# Substitutions in a nanobody designed against cypemycin methyltransferase

The target is cypemycin methyltransferase from Actinomycetes.

Target sequence: MDASDWDERYRAVTQPWGIDPAGTVATRVADLDPGTAVDLACGDGRHARWLAEHGWSVTGVDYSSVAIDRARSADVDSAVKWEVGDATSWTTESDVDLVLVSFLHLPLAELVDTLRRVAGWVAPGGRVMYLGHSIENYHRGVGGPPEPDILPGISDLARAAEGFRVYALEHVVRAQDDGFAIDILLEFGPWDRR

Starting nanobody, numbered sequentially like the target: QVQLVESGGGLVQAGGSLRLSCAASGRTSRLAMMGWFRQAQGKEREFVATIMRLGGPTYYTNSVKGRFTISRDDATNTVYLQMNSLKPEDTAIYYCAAGREFTASFFRHPLFYDYWGQGTQVTVSS

Structure prediction before any mutation:
Amino acid sequence: MDASDWDERYRAVTQPWGIDPAGTVATRVADLDPGTAVDLACGDGRHARWLAEHGWSVTGVDYSSVAIDRARSADVDSAVKWEVGDATSWTTESDVDLVLVSFLHLPLAELVDTLRRVAGWVAPGGRVMYLGHSIENYHRGVGGPPEPDILPGISDLARAAEGFRVYALEHVVRAQDDGFAIDILLEFGPWDRR
Amino acid sequence: QVQLVESGGGLVQAGGSLRLSCAASGRTSRLAMMGWFRQAQGKEREFVATIMRLGGPTYYTNSVKGRFTISRDDATNTVYLQMNSLKPEDTAIYYCAAGREFTASFFRHPLFYDYWGQGTQVTVSS
């Protein structure tokens, strides 16, 4: 196996929106020591499987039993614990090191409440990582939901992180065939002062 | 799915200039940025410059600001690095790199670039 084979494996790991995780998720997670993780609203489980492949102990949660059935079928080694649950009410029984929330479409007040609630699961030094379509995508991007009421901006996510340590709050620009899609990343968690 | 081919490296005396080119082929519409990293012998690969597609902004590492200029020809999917006032410290293998995403926090990090060229040697003699 030569350098080009390694580069191809690396590109597969960072390919967005299919088998591989979003490139931003992979990049931010690469510097973290693996621990326990929850993928909340995991869909068919692409991020959960990627995390498990990279050393995390993962629970994937989605309210769609169809999505969870697909996720289980794609997880041939049973590397992830899959659960059917509502992102707005499901809870873990013990602290975790990472909560991933990606492309969860909720009314903004409910999204903020959910992000604040799940931050309570996070052990010291751990993180909540939110990735979703930005309100900026509605105004100047391509694709994504056409409804501004479910699209957070910087101020909405700053409100979710109030009282927590913020590691990142910024837009992610993704190239598309016909322009750019604009996502927003919030990475936050408890302060280390305990 | 994307190939990057560098050219334009070589030997130059301190104070001189070189122009590097990087031609991208394949599925280039999915690239958000193209840029340059360099690796001196015995050192880690370091960020030099990047430019966003469709007339987007340019970014440089501090040690090359004012001396290097990155530019892009969208019609040919080619990125150029004009290197002026070259110093012996600029001696390195220069790699073209391209990424599908851009963020203000990560554009300097090699893991954020999905595709890489083979590299071209630049040697600046005293």
């Amino acid at each position: 196996m030569d350098a080009s084979d390694w580069d191809e494996r690396y590109r597969a790991v960072t390919q967005p929106w299919g088998i591989d995780p979003a490139g931003t998720v992979a990049t931010r997670v690469a510097d973290l020591d693996p621990g326990t993780a929850v993928d909340l609203a995991c869909g068919d489980g692409r991020h959960a499987r990627w995390l498990a492949e990279h050393g995390w102990s993962v629970t994937g949660v989605d309210y769609s039993s169809v999505a969870i059935d697909r996720a289980r079928s794609a997880d041939v080694d049973s590397a992830v614990k899959w659960e059917v649950g509502d992102a707005t009410s499901w809870t873990t029984e013990s602290d975790v090191d990472l909560v991933l929330v990606s492309f969860l479409h909720l009314p903004l007040a409910e999204l903020v409440d959910t992000l604040r609630r799940v931050a309570g699961w996070v052990a010291p030094g751990g993180r909540v990582m939110y990735l979703g379509h930005s309100i900026e995508n509605y105004h100047r991007g391509v694709g994504g939901p056409p409804e501004p009421d479910i699209l957070p901006g910087i101020s909405d996510l700053a409100r979710a992180a109030e009282g927590f340590r913020v590691y990142a709050l910024e837009h992610v620009v993704r190239a598309q065939d016909d322009g750019f899609a604009i996502d927003i990343l919030l990475e936050f968690g408890p302060w280390d002062r305990r | 799915q994307v190939q990057l081919v560098e050219s334009g490296g070589g030997l130059v005396q301190a104070g001189g200039s070189l122009r590097l080119s990087c031609a991208a082929s394949g599925r280039t519409s999915r690239l958000a940025m193209m840029g340059w990293f360099r690796q001196a012998q015995g050192k880690e690969r370091e960020f030099v410059a990047t430019i966003m597609r469709l007339g987007g902004p340019t970014y440089y590492t501090n040690s090359v600001k004012g001396r290097f200029t990155i530019s892009r020809d969208d019609a040919t999917n080619t990125v150029y690095l004009q290197m002026n006032s070259l110093k012996p410290e600029d001696t390195a293998i220069y790699y073209c790199a391209a990424g599908r995403e851009f963020t203000a926090s990560f554009f300097r990090h090699p893991l954020f670039y999905d595709y890489w060229g083979q590299g071209t040697q630049v040697t600046v003699s005293s």

The structures and binding effects described here are computed predictions, and none has been measured.

## Trial 1: E101->K + Y113->R

E101->K + Y113->R is predicted to weaken binding sharply relative to the starting design, the first parent sequence. In the binder's CDR3, E101 hydrogen-bonds to target T24 and lies against G23, V172 and R174, while Y113 makes no lasting contact. The variant cannot be placed reliably on the target. Lysine may put a positive charge too near target R174, although Y113->R could also contribute.

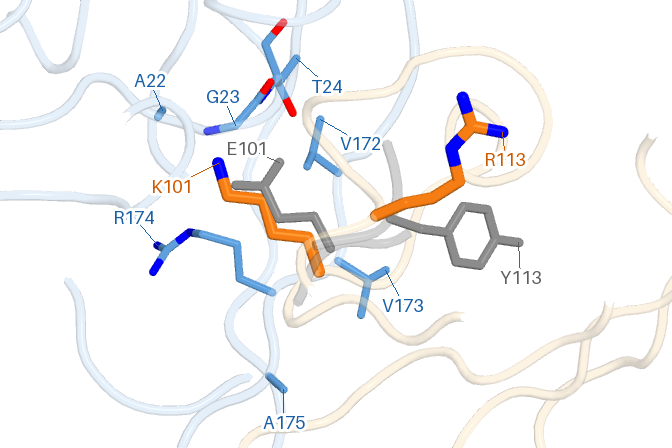
E101->K + Y113->R is overlaid on the parent pose near target T24, V172 and R174, with old side chains gray, new ones orange and target residues blue. In every panel, a dashed line is a polar contact in that particular model; only those that persist from model to model count as bonds in the text.

## Trial 2: R30->L + L54->A + R100->Y

The calculation strongly disfavors R30->L + L54->A + R100->Y. In the parent, R30 of CDR1 forms a salt bridge with target D177, L54 of CDR2 rests on target F180, and R100 of CDR3 pairs its backbone with target A175. No dependable pose emerges for the variant. Leucine cannot form the salt bridge and alanine offers less hydrophobic surface, so either may be responsible, as may the tyrosine.

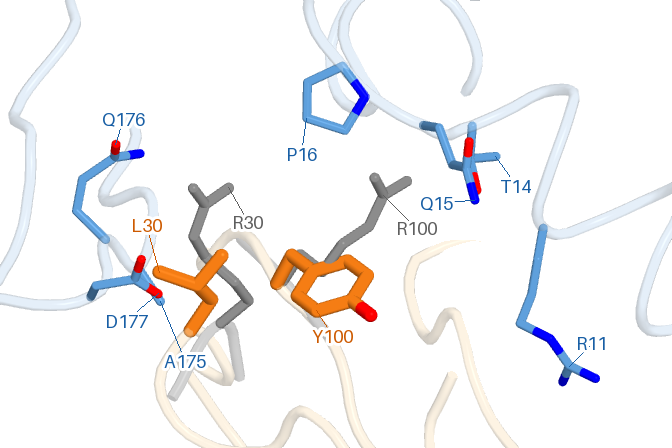
R100->Y and R30->L are overlaid on the parent pose near target A175, Q176 and D177.

## Trial 3: F106->W + D114->L

F106->W + D114->L is far inferior by the score. F106 in CDR3 sits against target R28 and L185, whereas binder D114 has no consistent partner. The variant's position on the target is uncertain. Tryptophan may be too bulky for this site, but an indirect effect of L114 on the loop is also possible.

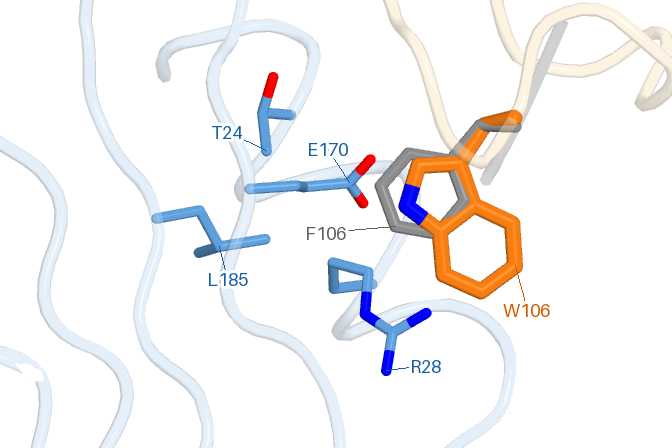
F106->W is overlaid on the parent pose among target T24, R28, E170 and L185.

## Trial 4: F106->L + D114->N

F106->L + D114->N is predicted to strengthen binding greatly, and the variant becomes the parent sequence. L106 gives up target L185 and settles against the helix at T24, T27 and R28, while N114 only grazes target T14. Nearby, binder T103 gains hydrogen bonds to target E170 and the H171 backbone, and binder S105 gains one to target R28. Given the tryptophan result, a smaller hydrophobic residue at 106 may let CDR3 seat more closely, though removing the charge at 114 may share the credit.

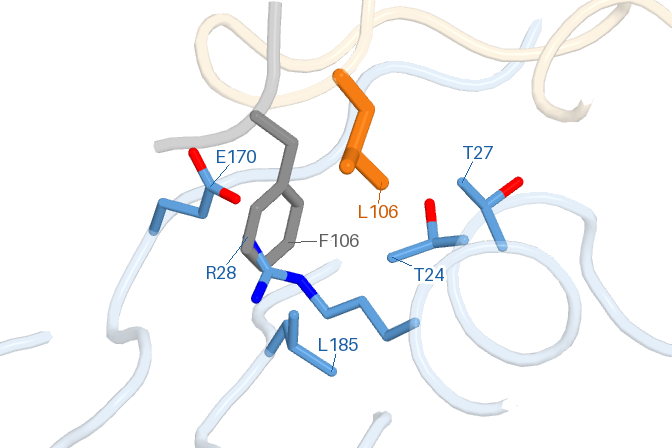
F106->L is shown with target T24, T27, R28, E170 and L185.

## Trial 5: R27->Q + E101->K

With R27->Q + E101->K, the nanobody is predicted to bind much more weakly. R27 in CDR1 forms a salt bridge with target D177 in the parent, and E101 hydrogen-bonds to target G23 and T24. The variant has no well-defined pose. Both trials containing K101 end this way, which suggests that lysine suits the site poorly, but here an arginine is lost as well.

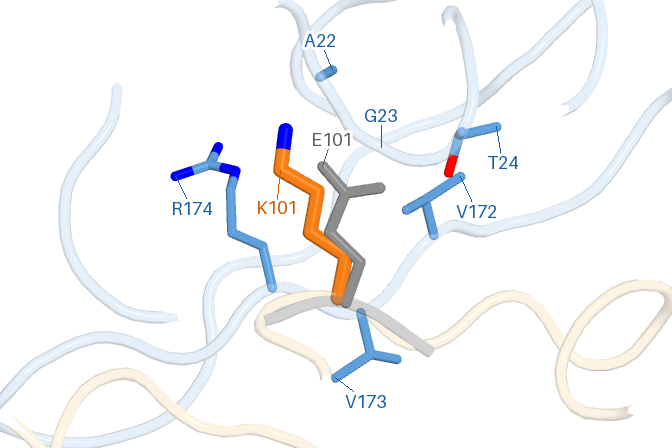
E101->K is overlaid on the parent pose near target G23, T24, V172 and R174.

## Trial 6: P110->V + L111->Y

P110->V + L111->Y is disfavored by the calculation. At these CDR3 positions, P110 leans on target W6, and L111 on target Y10 and V13. Afterward, V110 has no persistent contact and Y111 merely brushes target T27. Proline may hold the loop in a shape that reaches the target's N-terminal region, or tyrosine may fit there less well than leucine.

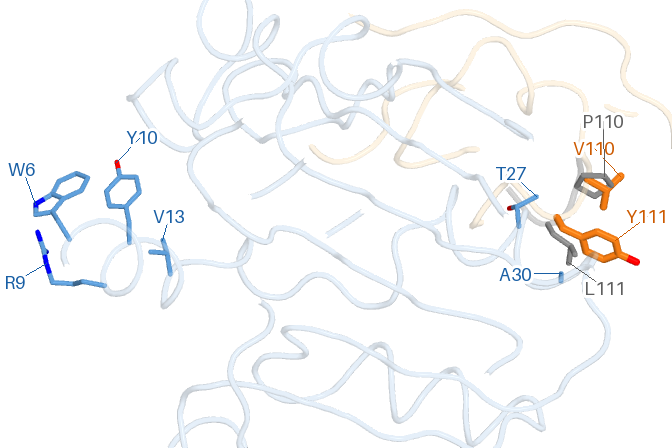
L111->Y and P110->V are shown with target W6, Y10, V13 and T27.

## Trial 7: A32->Y + F112->L

A32->Y + F112->L is predicted to weaken binding. In CDR1, Y32 presses against target V173, A175 and F180, which alanine scarcely reaches. In CDR3, F112 covers target G23, T24 and T27, whereas L112 retains packing only at G23 and bonds to T27 through its backbone. Binder T103 and L111 pick up contacts with the helix, but the R27 salt bridge to target D177, the R53 contact with target F180 and the T103 hydrogen bond to target E170 disappear. The added packing apparently does not repay these losses.

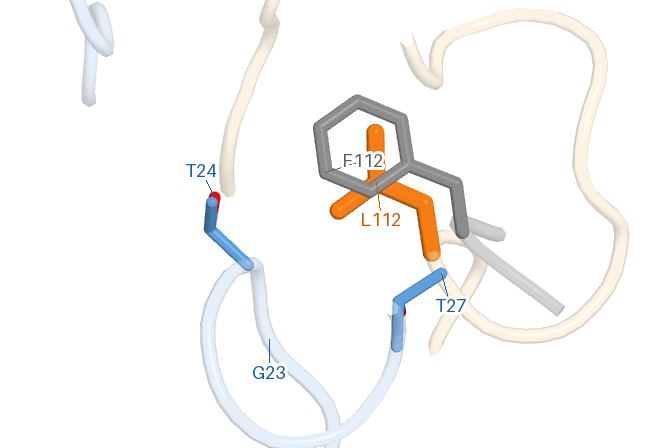
F112->L is shown beside target G23, T24 and T27.

## Trial 8: R53->I + S105->R + F112->H

R53->I + S105->R + F112->H is inferior by the score. In CDR2, I53 still touches target F180 but lacks arginine's hydrogen bond to the Q176 backbone. R105 lies against target E170 without a salt bridge, and serine's hydrogen bonds to E170 and R28 are gone. H112 hydrogen-bonds to target T27 but covers less of the helix, and binder T103 loses its bond to target H171. Weaker anchoring of CDR3 is a plausible cause.

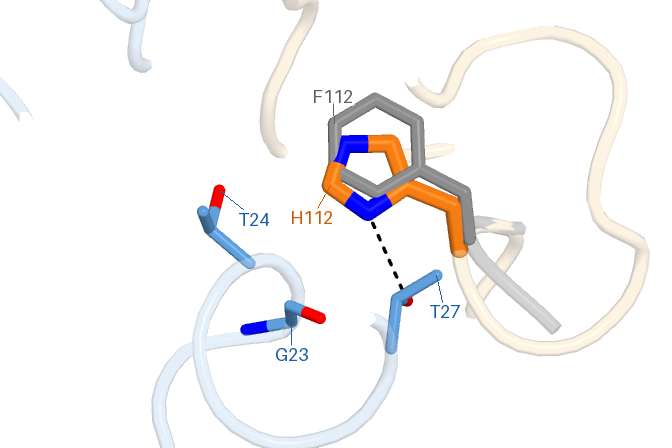
F112->H is shown beside target G23, T24 and T27.

## Trial 9: L31->I + R100->Y + L111->F

A large loss of binding is predicted for L31->I + R100->Y + L111->F. In the parent, L31 of CDR1 lightly contacts target A175, R100 shares a backbone hydrogen bond with it, and L111 meets target Y10 and V13. The variant yields no trustworthy pose. Y100 and an aromatic residue at 111 have each appeared in an earlier disfavored variant, so both are suspect. Tyrosine could in principle keep the backbone bond, so that contact does not explain the result.

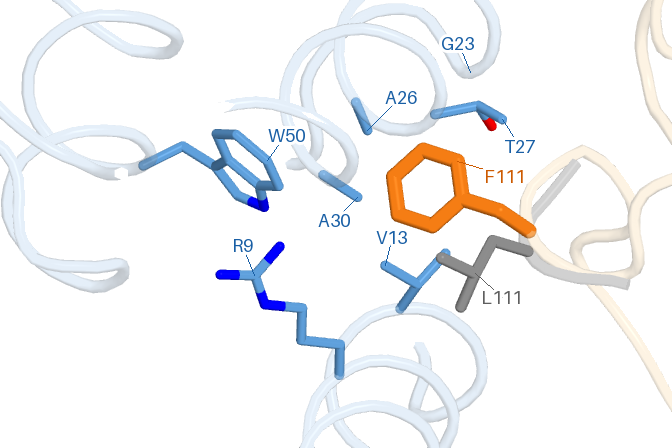
L111->F is overlaid on the parent pose near target R9, V13, T27 and W50.

## Trial 10: E101->Y + F102->W

E101->Y + F102->W is heavily disfavored by the calculation. W102 preserves the backbone pairing with target V173 and adds packing against it. Y101 still lies on target V172 and R174 but loses glutamate's hydrogen bonds to G23 and T24. These residues sit at the start of a helix, where exposed backbone NH groups often attract a carboxylate, so the missing glutamate is the likelier cause.

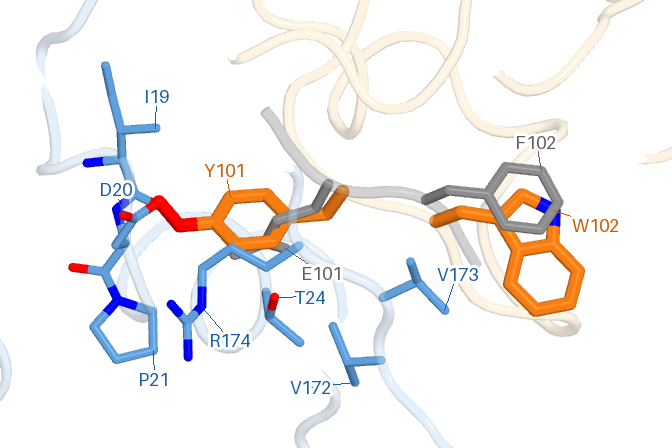
E101->Y and F102->W are shown with target T24, V172, V173 and R174.

## Trial 11: S29->L + E101->Q + A104->R

The variant S29->L + E101->Q + A104->R is predicted to bind far more weakly. In CDR1, L29 loses serine's hydrogen bond to target D177. Q101 keeps a bond to target T24 but not those to the G23 and T24 backbone. R104, like alanine, hardly reaches target E170, and the nanobody shifts on the target. Glutamine is close to glutamate in size, which suggests that charge matters at 101, although the other substitutions cloud the comparison.

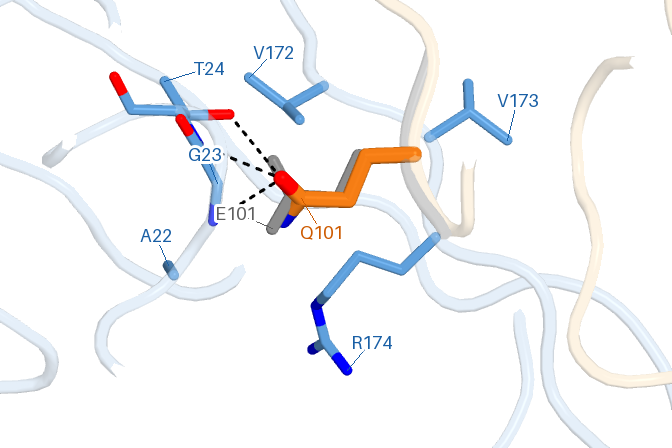
E101->Q is shown with target G23, T24, V172 and R174.

## Trial 12: H109->R + F112->Y

H109->R + F112->Y is predicted to bind more tightly and is carried forward as the parent sequence. In CDR3, H109 rests on target T27, whereas the longer, charged R109 forms a salt bridge with target D31. Y112 keeps the ring's contacts with target G23, T24 and T27 and adds a hydrogen bond to T24. Binder L111 also comes to lie on T27. Unlike leucine or histidine at 112, tyrosine preserves the existing packing, and either new polar contact may account for the gain.

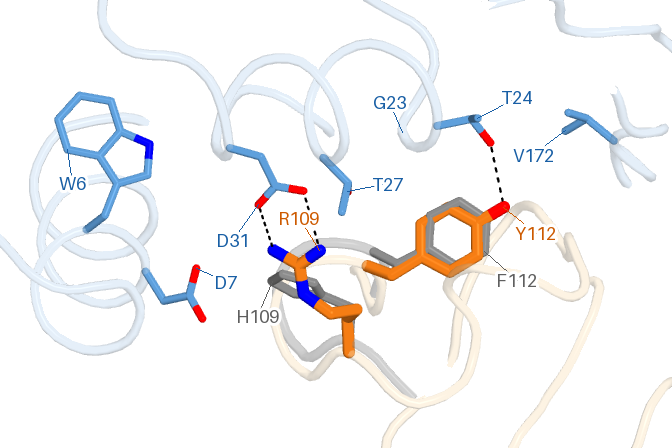
F112->Y and H109->R are shown with target G23, T24, T27 and D31.

## Trial 13: M34->V + R53->G

M34->V + R53->G leaves predicted binding essentially unchanged, and the parent sequence is retained. Neither residue at CDR1 position 34 steadily contacts the target. R53 now only skims target A175, Q176 and F180, and G53 stays marginally in touch with F180. The arginine side chain therefore seems to contribute little in this parent.

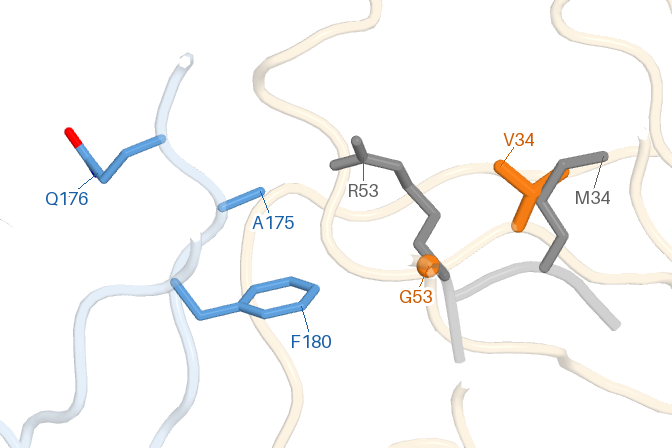
R53->G and M34->V are shown with target A175, Q176 and F180.

## Trial 14: R53->M + T103->A + A104->L

R53->M + T103->A + A104->L is superior by the score and becomes the parent sequence. M53 packs against target F180, a suitable partner for a flexible hydrophobic chain. A103 gives up threonine's hydrogen bonds to target E170 and H171, while L104 bonds to E170 through its backbone. Binder L54 gains contact with target V173 and binder R30 with target D177, though E101 loses contact with target V172. Better CDR2 packing may outweigh the lost bonds, but no substitution is tested alone.

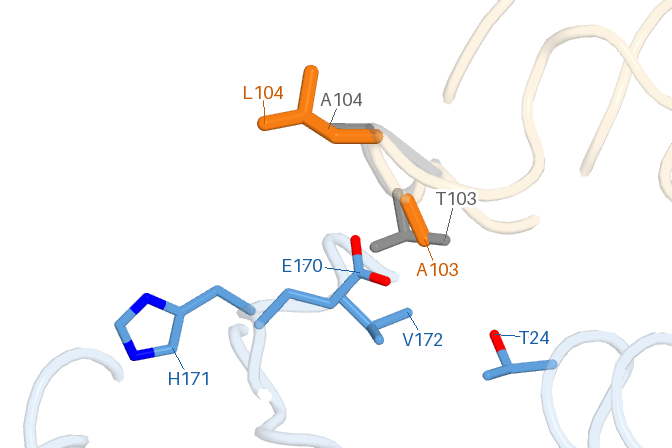
T103->A and A104->L are shown with target T24, E170, H171 and V172.

## Trial 15: S29->A + L54->I

The calculation is about neutral on S29->A + L54->I, so neither substitution is kept. A29 stays against target D177 without serine's hydrogen bond, and I54 keeps target F180 but loses V173. Both lost contacts appear dispensable, perhaps because the replacements are similar in size to the originals.

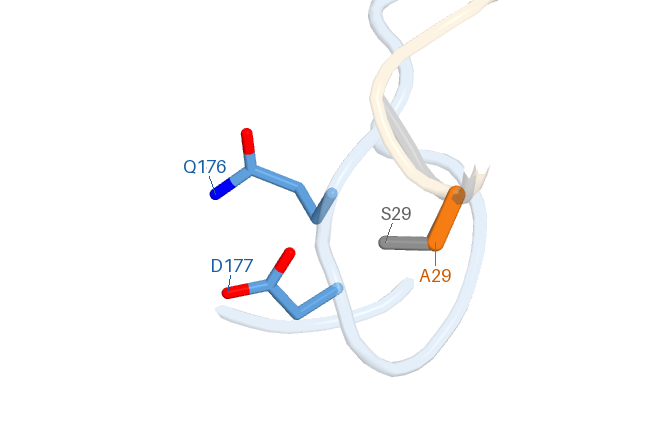
S29->A is shown beside target Q176 and D177.

## Trial 16: L104->N + S105->Y

L104->N + S105->Y is predicted to weaken binding substantially. Both CDR3 positions keep their backbone hydrogen bonds to target E170, and binder E101 regains contact with target V172. However, Y105 rests against E170 without the side-chain hydrogen bond that serine makes. Together with the arginine variant, this suggests that 105 needs a small hydrogen-bond donor, although N104 may add to the loss.

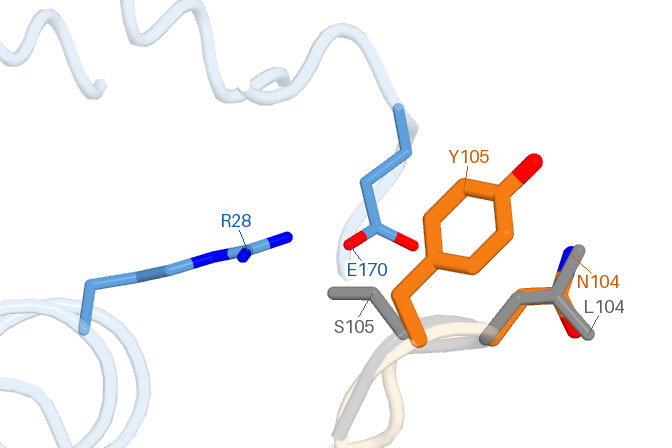
S105->Y and L104->N are shown with target R28 and E170.

## Final design and target preferences

The best design comes from trial 14 and carries R53->M + T103->A + A104->L + F106->L + H109->R + F112->Y + D114->N. It is predicted to bind far more tightly than the starting nanobody, with a confidently modelled interface.

Final sequence: QVQLVESGGGLVQAGGSLRLSCAASGRTSRLAMMGWFRQAQGKEREFVATIMMLGGPTYYTNSVKGRFTISRDDATNTVYLQMNSLKPEDTAIYYCAAGREFALSLFRRPLYYNYWGQGTQVTVSS

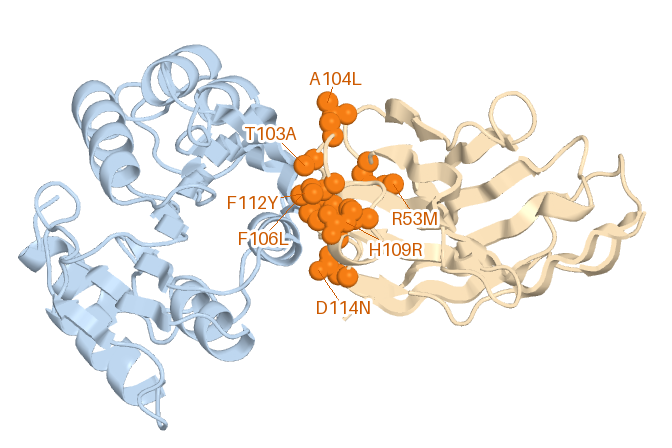
The whole final complex is shown with the target pale blue, the binder pale orange and side chains that differ from the start as orange spheres.

The predictions favor a CDR3 that spans the target's G23–D31 helix and its E170–A175 strand. On the helix, they favor glutamate at binder position 101 to bond with G23 and T24, leucine at 106 against T24, T27 and R28, arginine at 109 opposite D31, and tyrosine at 112 to combine packing with a hydrogen bond. Along the strand, the backbones of binder residues 100, 102, 104 and 105 bond to A175, V173 and E170, supported by a small serine at 105.

Beyond CDR3, the favored design presents arginines 27 and 30 to target D177, and hydrophobic residues at 53 and 54 to target F180 and V173. Binder positions 29, 34, 53 and 54 tolerate some variation.

The calculations argue most consistently against replacing E101. They also disfavor variants with bulky residues at 105, tryptophan at 106, tyrosine at 100, aromatic residues at 111, or leucine or histidine at 112. Every trial combines substitutions, so these preferences for individual positions remain inferences.